# Design review: a minibinder against a Bacillota peptidase domain protein

The target was a Peptidase S24/S26A/S26B/S26C domain-containing protein from Bacillota.

Target sequence: MLADYLGVTTSELLGEASGSSSAGIRIPVLGTIPAGIPLEAIEDILDWEEIPAAWGSGDRQYFGLRVRGDSMYPRYLEGDTVILRKETTCESGDDCAVLVNGDAATLKQVMIRGDGSLELRPTNPAYPPRIYSPAEIESFPVQIIGVVVELRRKIK

Starting binder: MREELRLFREALEEGDHGRAIGILDLEVNKYLRNPSLVTEDVLELFIEFVEGLREYAKRASPKERKHIELVIKYREKQVEEVKEILAEKAAAQ

Predicted starting complex, target first:
Amino acid sequence: MLADYLGVTTSELLGEASGSSSAGIRIPVLGTIPAGIPLEAIEDILDWEEIPAAWGSGDRQYFGLRVRGDSMYPRYLEGDTVILRKETTCESGDDCAVLVNGDAATLKQVMIRGDGSLELRPTNPAYPPRIYSPAEIESFPVQIIGVVVELRRKIK
Amino acid sequence: MREELRLFREALEEGDHGRAIGILDLEVNKYLRNPSLVTEDVLELFIEFVEGLREYAKRASPKERKHIELVIKYREKQVEEVKEILAEKAAAQ
């Protein structure tokens, strides 16, 4: 009867197409991201996380970063994992992974000013923000390498 | 001389390998996103970046040298890719 055929097909279609709990893609959680090294070549992989397969549509790429230190406290705690979409730009107010002056990447809230300056803000008020003029963005330099889209925090 | 190369060399003269690598990375990625912009002058720029890092590595601290050598490893591969792009353009004339 139709139920035998459609039961298998219906279950496959409904299960496979049902959404966010579908099998995902696995992305690396990076410890340190040095300047000048492609993300794909970084060997300091601390863990792996799974994201929905739908996030990879349109050639979008993602990676994880382990939070260290307290400069993004209280928004991010040391040991947190943030999931980032690989980007070279952002919207003002986004939390981003940024490379400054060839140092390893850090997390900052990025404010884009009207003159093209970037203000890089640690979310912890004990740490001062810094503003980089358009000329300084080219000469330090300052590079955005990803935008934070998700926080993952293990409680236990 | 290209402004990027001047800035790169200034960073190395000041002992700031991080800034030099950042300048290199920003400039190299420009051409990786737009291979049609690759010319013989771009190849020379990439070669000068790699050679500048090699020379600095001779006087760098062990920590600096480790980072620099990793950057050189990946950028040498890109120099070879740029050479292939230019050879293909020449053959297609």

Every structure, gain, loss and neutral effect described here was estimated by computation rather than measured.

## Isoleucine 23 to phenylalanine and leucine 26 to histidine

This mutant was predicted to bind more weakly than the starting design and was dropped. On the binder's second helix, Ile23 had rested against target Pro141, and Leu26 against target Glu138 and Gln143. The mutant could not be placed reliably, so the effect of each new ring remained unknown.

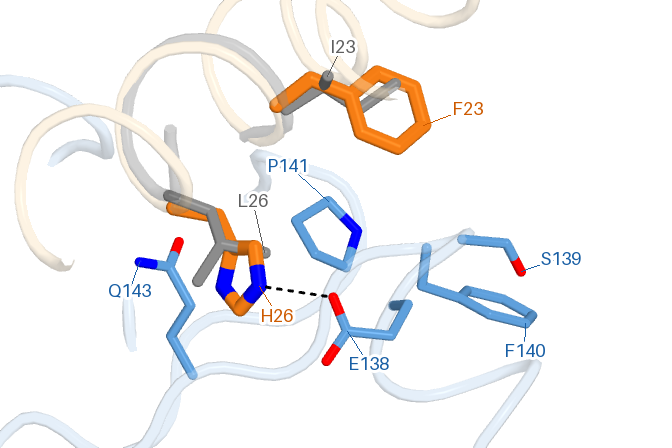
Leucine 26 to histidine and isoleucine 23 to phenylalanine near target Glu138, Pro141 and Gln143, with old side chains gray, new ones orange and target residues blue. Only one of the repeated predictions is pictured each time, with dashes for its possible hydrogen bonds; only those that persist from model to model count as bonds in the text.

## Glycine 18 to lysine and leucine 26 to lysine

Predicted binding was stronger with these second-helix swaps, and both were kept. Gly18 had only grazed target Asn101 and Gly102, whereas Lys18 settled against Gly102. Lys26 retained the leucine's contacts, added target Pro141 and hydrogen-bonded to the backbone of target Val142. Lysine's long carbon stem and polar tip may have suited both loops, though neither swap was tested alone.

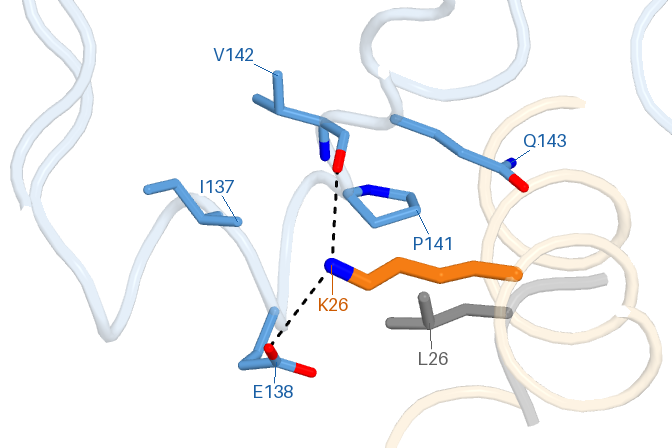
Leucine 26 to lysine, with target Glu138, Pro141, Val142 and Gln143.

## Aspartate 25 to serine

This swap was predicted to weaken binding greatly against the best design so far. Asp25, on the second helix, had lain against target Gly36 and hydrogen-bonded to its backbone and to target Gln143. Serine hardly reached either, suggesting that it was too short in this pose. Aspartate stayed.

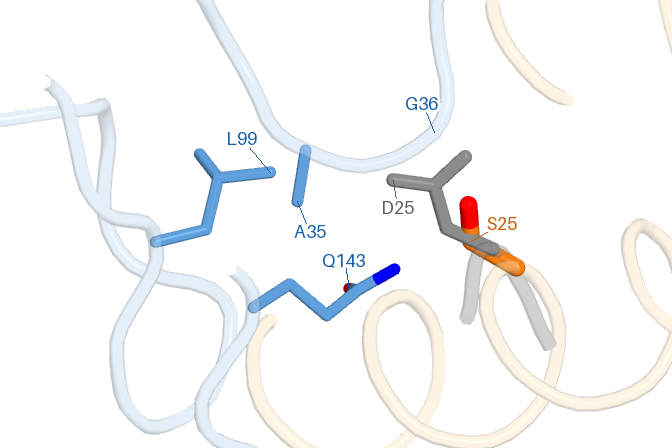
Aspartate 25 to serine, with target Ala35, Gly36 and Gln143.

## Leucine 24 to serine

The mutant was predicted to bind more tightly and became the best design so far. Neither residue at this second-helix position made lasting contact with the target. Elsewhere, binder Asp25 lost its hydrogen bond to target Gly36, and binder Glu27 came near the similarly charged target Glu138. These changes did not explain the gain.

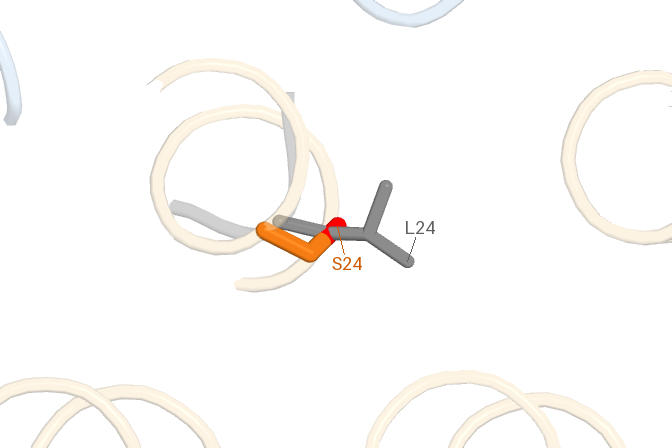
Leucine 24 to serine, with no target residue close enough to draw.

## Aspartate 25 to serine, alongside Ser24

On the updated design, predicted binding was again much weaker, and the swap was rejected. Ser25 gave up the aspartate's packing against target Gly36 and its hydrogen bond to target Gln143. Binder Asn29 also lost its bond to Gln143, so the damage may have spread along the helix.

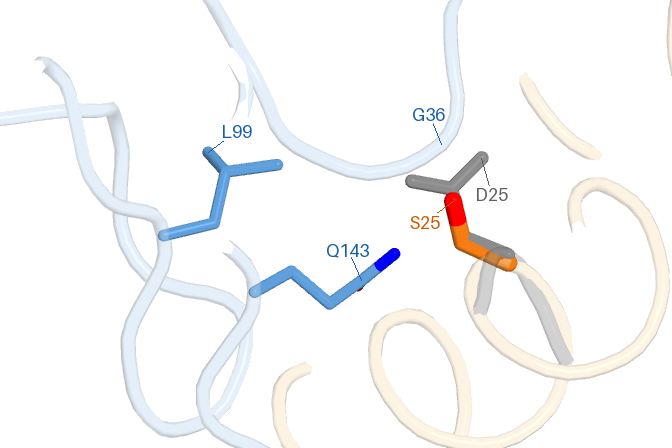
Aspartate 25 to serine, with target Gly36, Leu99 and Gln143.

## Aspartate 25 to glutamate and asparagine 29 to tyrosine

This pair was predicted to be harmful and was not kept. The longer Glu25 still touched target Gly36 and bonded to its backbone, but lost the bond to target Gln143. One helical turn away, Asn29 had also bonded to Gln143, while Tyr29 found no stable partner. Releasing that glutamine plausibly outweighed the new backbone bond.

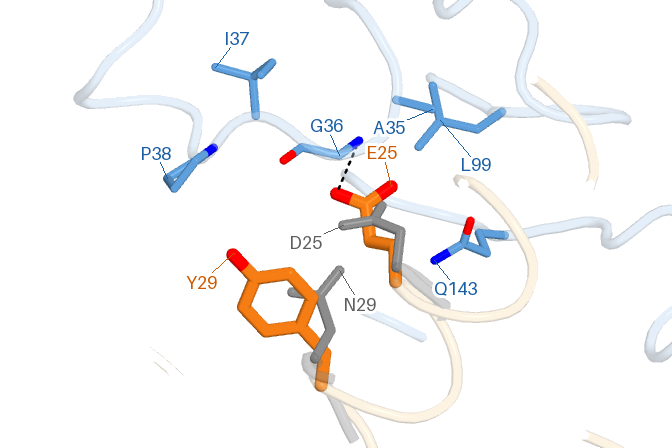
Aspartate 25 to glutamate and asparagine 29 to tyrosine, with target Gly36 and Gln143.

## Leucine 7 to phenylalanine, aspartate 25 to asparagine and glutamine 78 to isoleucine

The mutant was predicted to bind far more weakly and was discarded. On the first helix, Phe7 lost the leucine's contact with target Ser139. Asn25 stayed against target Gly36, but the bonds from binder positions 25 and 29 to target Gln143 disappeared. Position 78, on the fourth helix, had no persistent contact before or after. No single swap could be blamed.

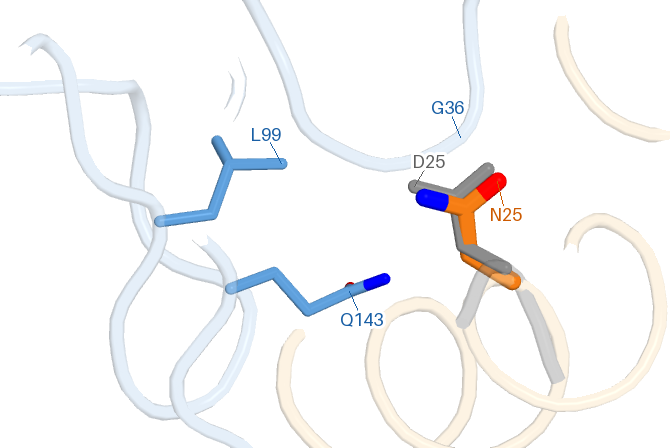
Aspartate 25 to asparagine, with target Gly36, Leu99 and Gln143.

## Glutamate 14 to arginine, aspartate 25 to serine and histidine 67 to tyrosine

Together these swaps were predicted to strengthen binding, and all three were carried forward. On the fourth helix, His67 had hydrogen-bonded to the backbone of target Ala35. Tyr67 kept that bond, added bonds to the backbones of target Gly102 and Ala104, and nestled against target Thr32, Pro34 and Ala104.

The binder also shifted. Ser25 traded the aspartate's bond with target Gln143 for backbone bonds to target Ala35 and Gly36, and leaned on Ala35. Binder Lys18 moved its packing from target Gly102 to Asp103 while forming a backbone-to-backbone bond with Gly102, and binder Arg19 bonded to target Asn101. Binder Leu7 and Ile21 left target Ser139 and Ala35, respectively. Position 14, on the first helix, had no lasting contact with either side chain.

Tyrosine's larger ring and hydroxyl, bridging two target loops, may have favored a pose in which the previously harmful serine fitted. The combined mutant could not establish that.

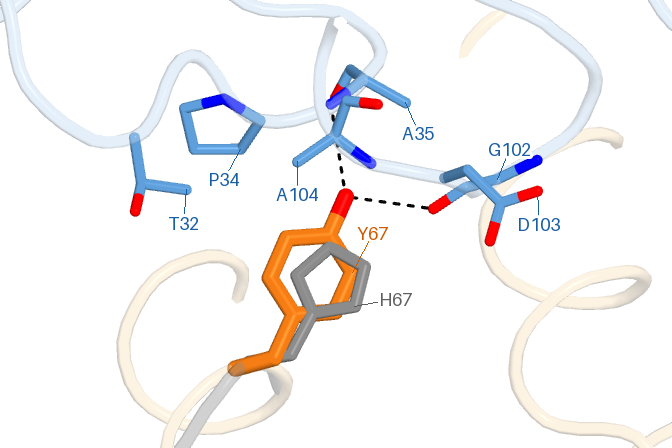
Histidine 67 to tyrosine, with the old binder laid onto the new pose beside target Thr32, Pro34, Ala35, Gly102 and Ala104.

## Asparagine 29 to threonine and valine 82 to alanine

These swaps were predicted to be harmless but brought no gain, so neither was kept. Asn29 now only brushed target Gly36 and Gln143, and Thr29 only Gly36. Position 82, on the fourth helix, held no steady contact either way. There was apparently little to lose.

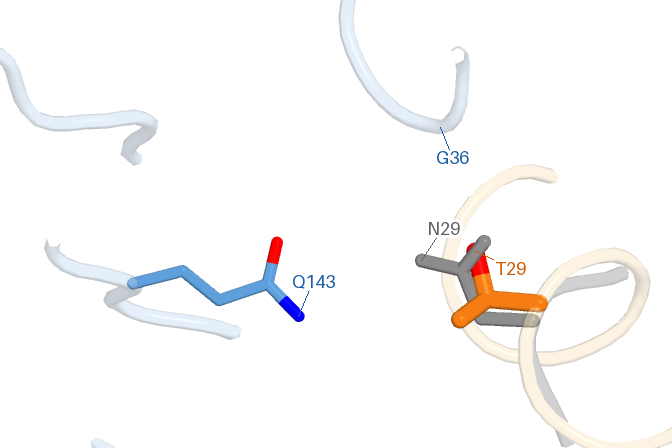
Asparagine 29 to threonine, with target Gly36 and Gln143.

## Histidine 17 to tyrosine

Predicted binding was essentially unchanged, and histidine stayed. Neither ring at this second-helix position engaged the target consistently, in keeping with the neutral result.

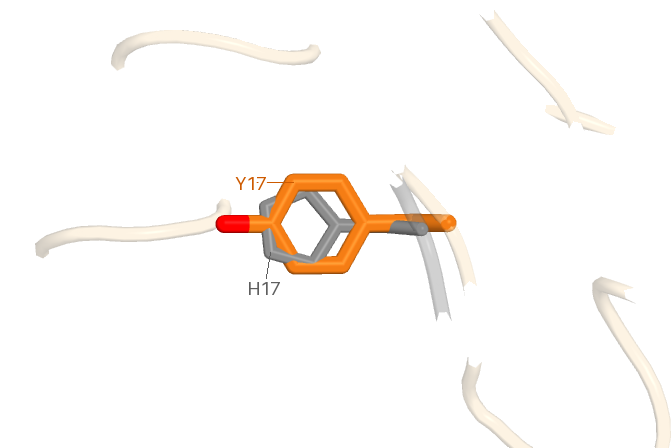
Histidine 17 to tyrosine, with no target residue near enough to show.

## Aspartate 16 to glutamate and histidine 17 to tyrosine

This mutant was predicted to bind more weakly and was set aside. Neither position had a stable target contact before or after, so the contacts offered no explanation. Since Tyr17 alone had been neutral, the cost probably came from Glu16, in the loop before the second helix, or from the combination.

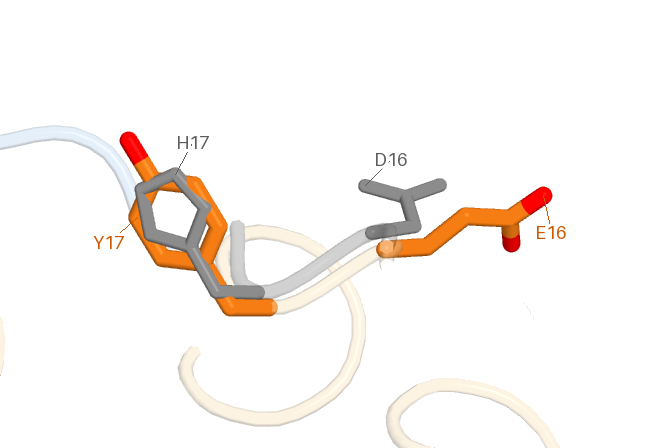
Aspartate 16 to glutamate and histidine 17 to tyrosine, with no target residue close enough to draw.

## Lysine 18 to glycine and serine 25 to asparagine

The pair was predicted to be very harmful and was rejected. Gly18 preserved the backbone bond to target Gly102 but lost the lysine's packing and salt bridge with target Asp103. Asn25 kept the bond to target Ala35 but merely rested against target Gly36. Binder Lys26 also let go of target Glu138. A new contact between binder Tyr67 and target Asp103 evidently did not compensate.

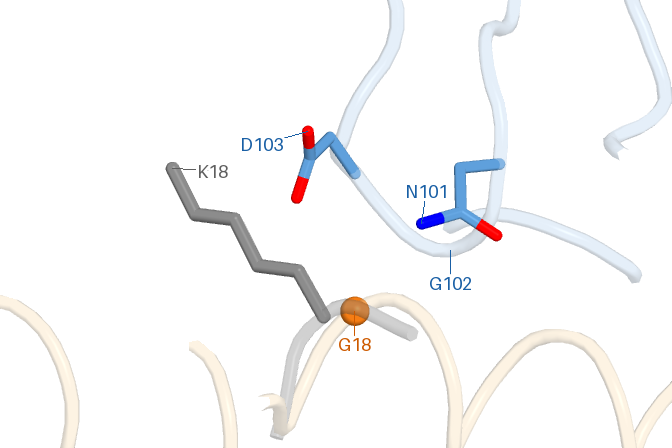
Lysine 18 to glycine, with target Asn101, Gly102 and Asp103.

## Arginine 19 to tryptophan, isoleucine 23 to lysine and leucine 70 to valine

Predicted binding was far weaker, and the best design so far stood. On the second helix, Arg19 had hydrogen-bonded to target Asn101 and the backbones of target Ser139 and Phe140, while the rigid tryptophan only skimmed that area. Lys23 lost the isoleucine's faint contact with Phe140. On the fourth helix, Leu70 had covered target Thr32 and Pro34, but the shorter valine scarcely reached Pro34. Binder Ser25, Lys26 and Gln78 lost contacts too, so the penalty may have had several sources.

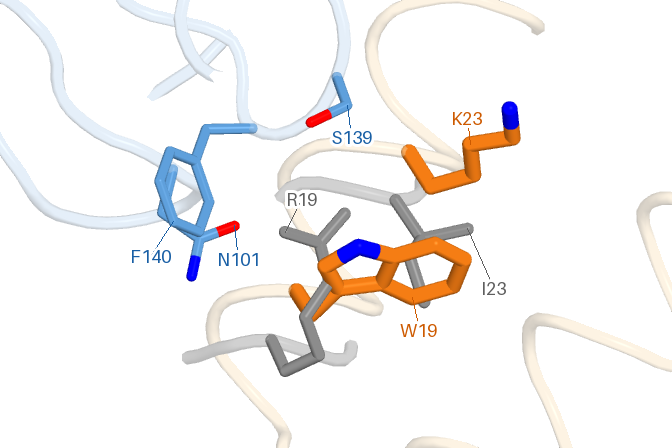
Arginine 19 to tryptophan and isoleucine 23 to lysine, with target Asn101, Ser139 and Phe140.

## Tyrosine 67 to isoleucine and lysine 73 to glutamine

These fourth-helix swaps were predicted to weaken binding sharply and were dropped. Ile67, whose side chain cannot hydrogen-bond, retained only the contact with target Pro34. Neutral Gln73 lost the lysine's salt bridge to target Glu43. The pose shifted and second-helix contacts rearranged, consistent with an anchoring role for Tyr67, although the lost charge may also have mattered.

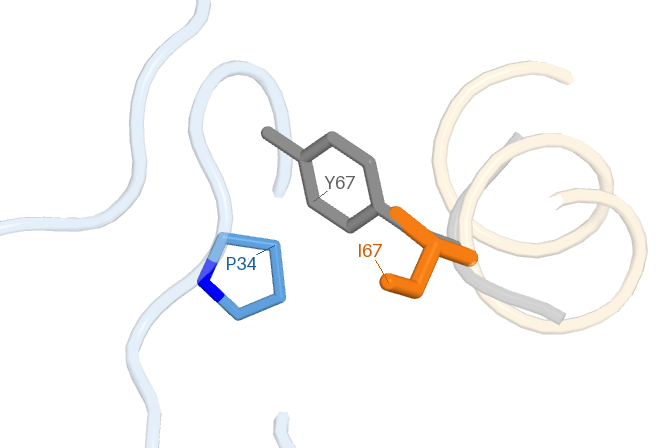
Tyrosine 67 to isoleucine beside target Pro34, with the old binder laid onto the new pose.

## Lysine 18 to glycine

With this swap alone, the design was predicted to bind much more weakly, so lysine stayed. Gly18 lost the packing and salt bridge with target Asp103, along with the backbone bond to target Gly102. Binder Ser25 and Lys26 also shed contacts, though Asn29 and Tyr67 gained some. This isolated the importance of Lys18, which probably supplied a complementary charge and may have steadied the helix better than flexible glycine.

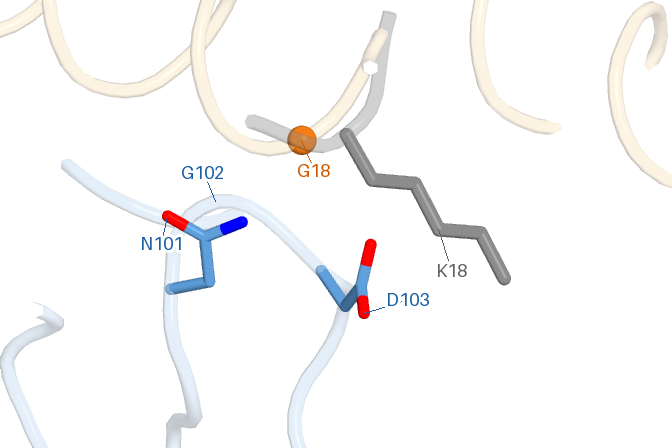
Lysine 18 to glycine, beside target Asn101, Gly102 and Asp103.

## Isoleucine 23 to leucine, lysine 77 to isoleucine and glutamine 78 to isoleucine

This combination was predicted to be harmful and was not adopted. Position 23 just grazed target Phe140 either way. On the fourth helix, the isoleucines removed the Lys77 salt bridge to target Glu43 and the Gln78 bond to the backbone of target Gly36. Those polar losses seemingly outweighed new contacts from binder Asn29 to target Gln143 and binder Leu32 to target Pro38.

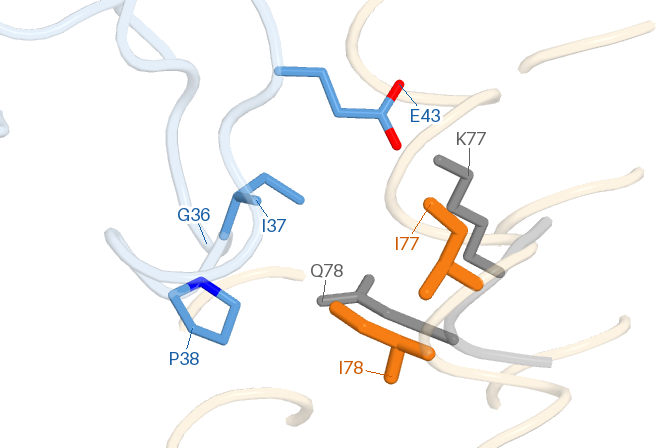
Glutamine 78 to isoleucine and lysine 77 to isoleucine, with target Gly36, Ile37, Pro38 and Glu43.

## Aspartate 16 to glutamate and lysine 18 to asparagine

Predicted binding was much weaker, and the mutant was discarded. It yielded no trustworthy pose, so its contacts could not be read. Short, neutral asparagine could not have replaced the Lys18 salt bridge to target Asp103, but Glu16 had also appeared in an unfavorable mutant and may have contributed.

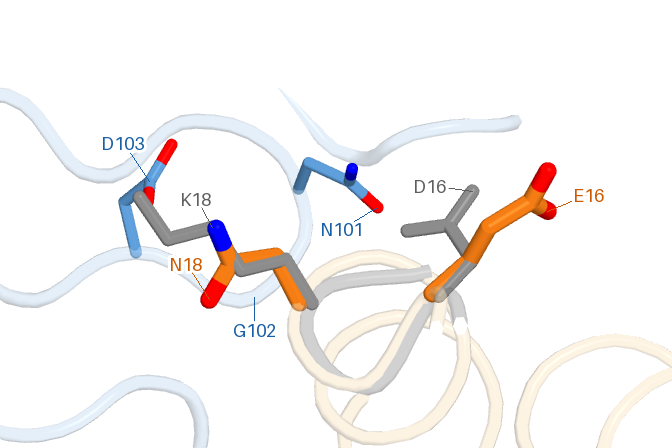
Lysine 18 to asparagine and aspartate 16 to glutamate, with the mutant laid onto the earlier pose near target Asn101, Gly102 and Asp103.

## The final design and what the predictions favored

The best design overall carried Arg14, Lys18, Ser24, Ser25, Lys26 and Tyr67. It was predicted to bind far more tightly than the start, with a confidently modelled interface.

Final binder: MREELRLFREALERGDHKRAIGISSKEVNKYLRNPSLVTEDVLELFIEFVEGLREYAKRASPKERKYIELVIKYREKQVEEVKEILAEKAAAQ

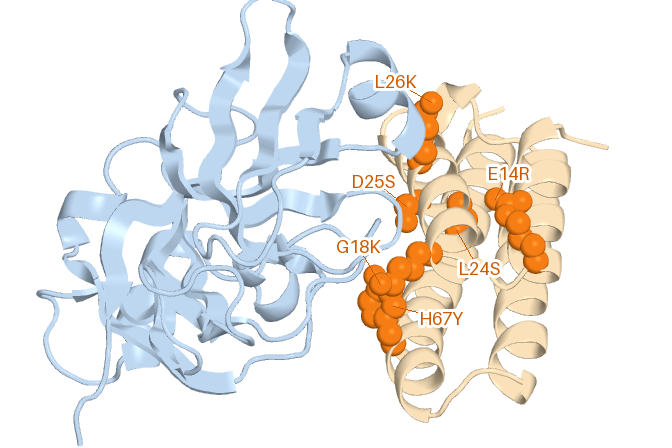
The whole final complex, with the target pale blue, the binder pale orange and side chains that differ from the start as orange spheres.

The predictions favored two helices presenting hydrogen-bonding groups to the target's loop backbones and positive charges to its acidic residues. On the second helix, that meant long, basic side chains: Lys18 for target Asp103, Arg19 for target Asn101, Ser139 and Phe140, and Lys26 for target Glu138. Lys18 had the clearest individual support. Binder Ile21 added nonpolar contact with target Gly102. The preference at position 25 appeared to depend on the pose, with aspartate favored alongside His67 and serine fitting alongside Tyr67.

On the fourth helix, the favored design used Tyr67 to combine ring packing with backbone bonds, Leu70 to cover target Thr32 and Pro34, and Tyr74 to lie against target Pro34, Ile37 and Ile42. Binder Lys73 and Lys77 paired with target Glu43, and polar Gln78 bonded to target Gly36.

The predictions argued against glycine at binder position 18. Less directly, through combined swaps, they disfavored nonpolar replacements for these polar contacts, a shorter side chain at 70, rings at 23 and 26 together, and glutamate at 16.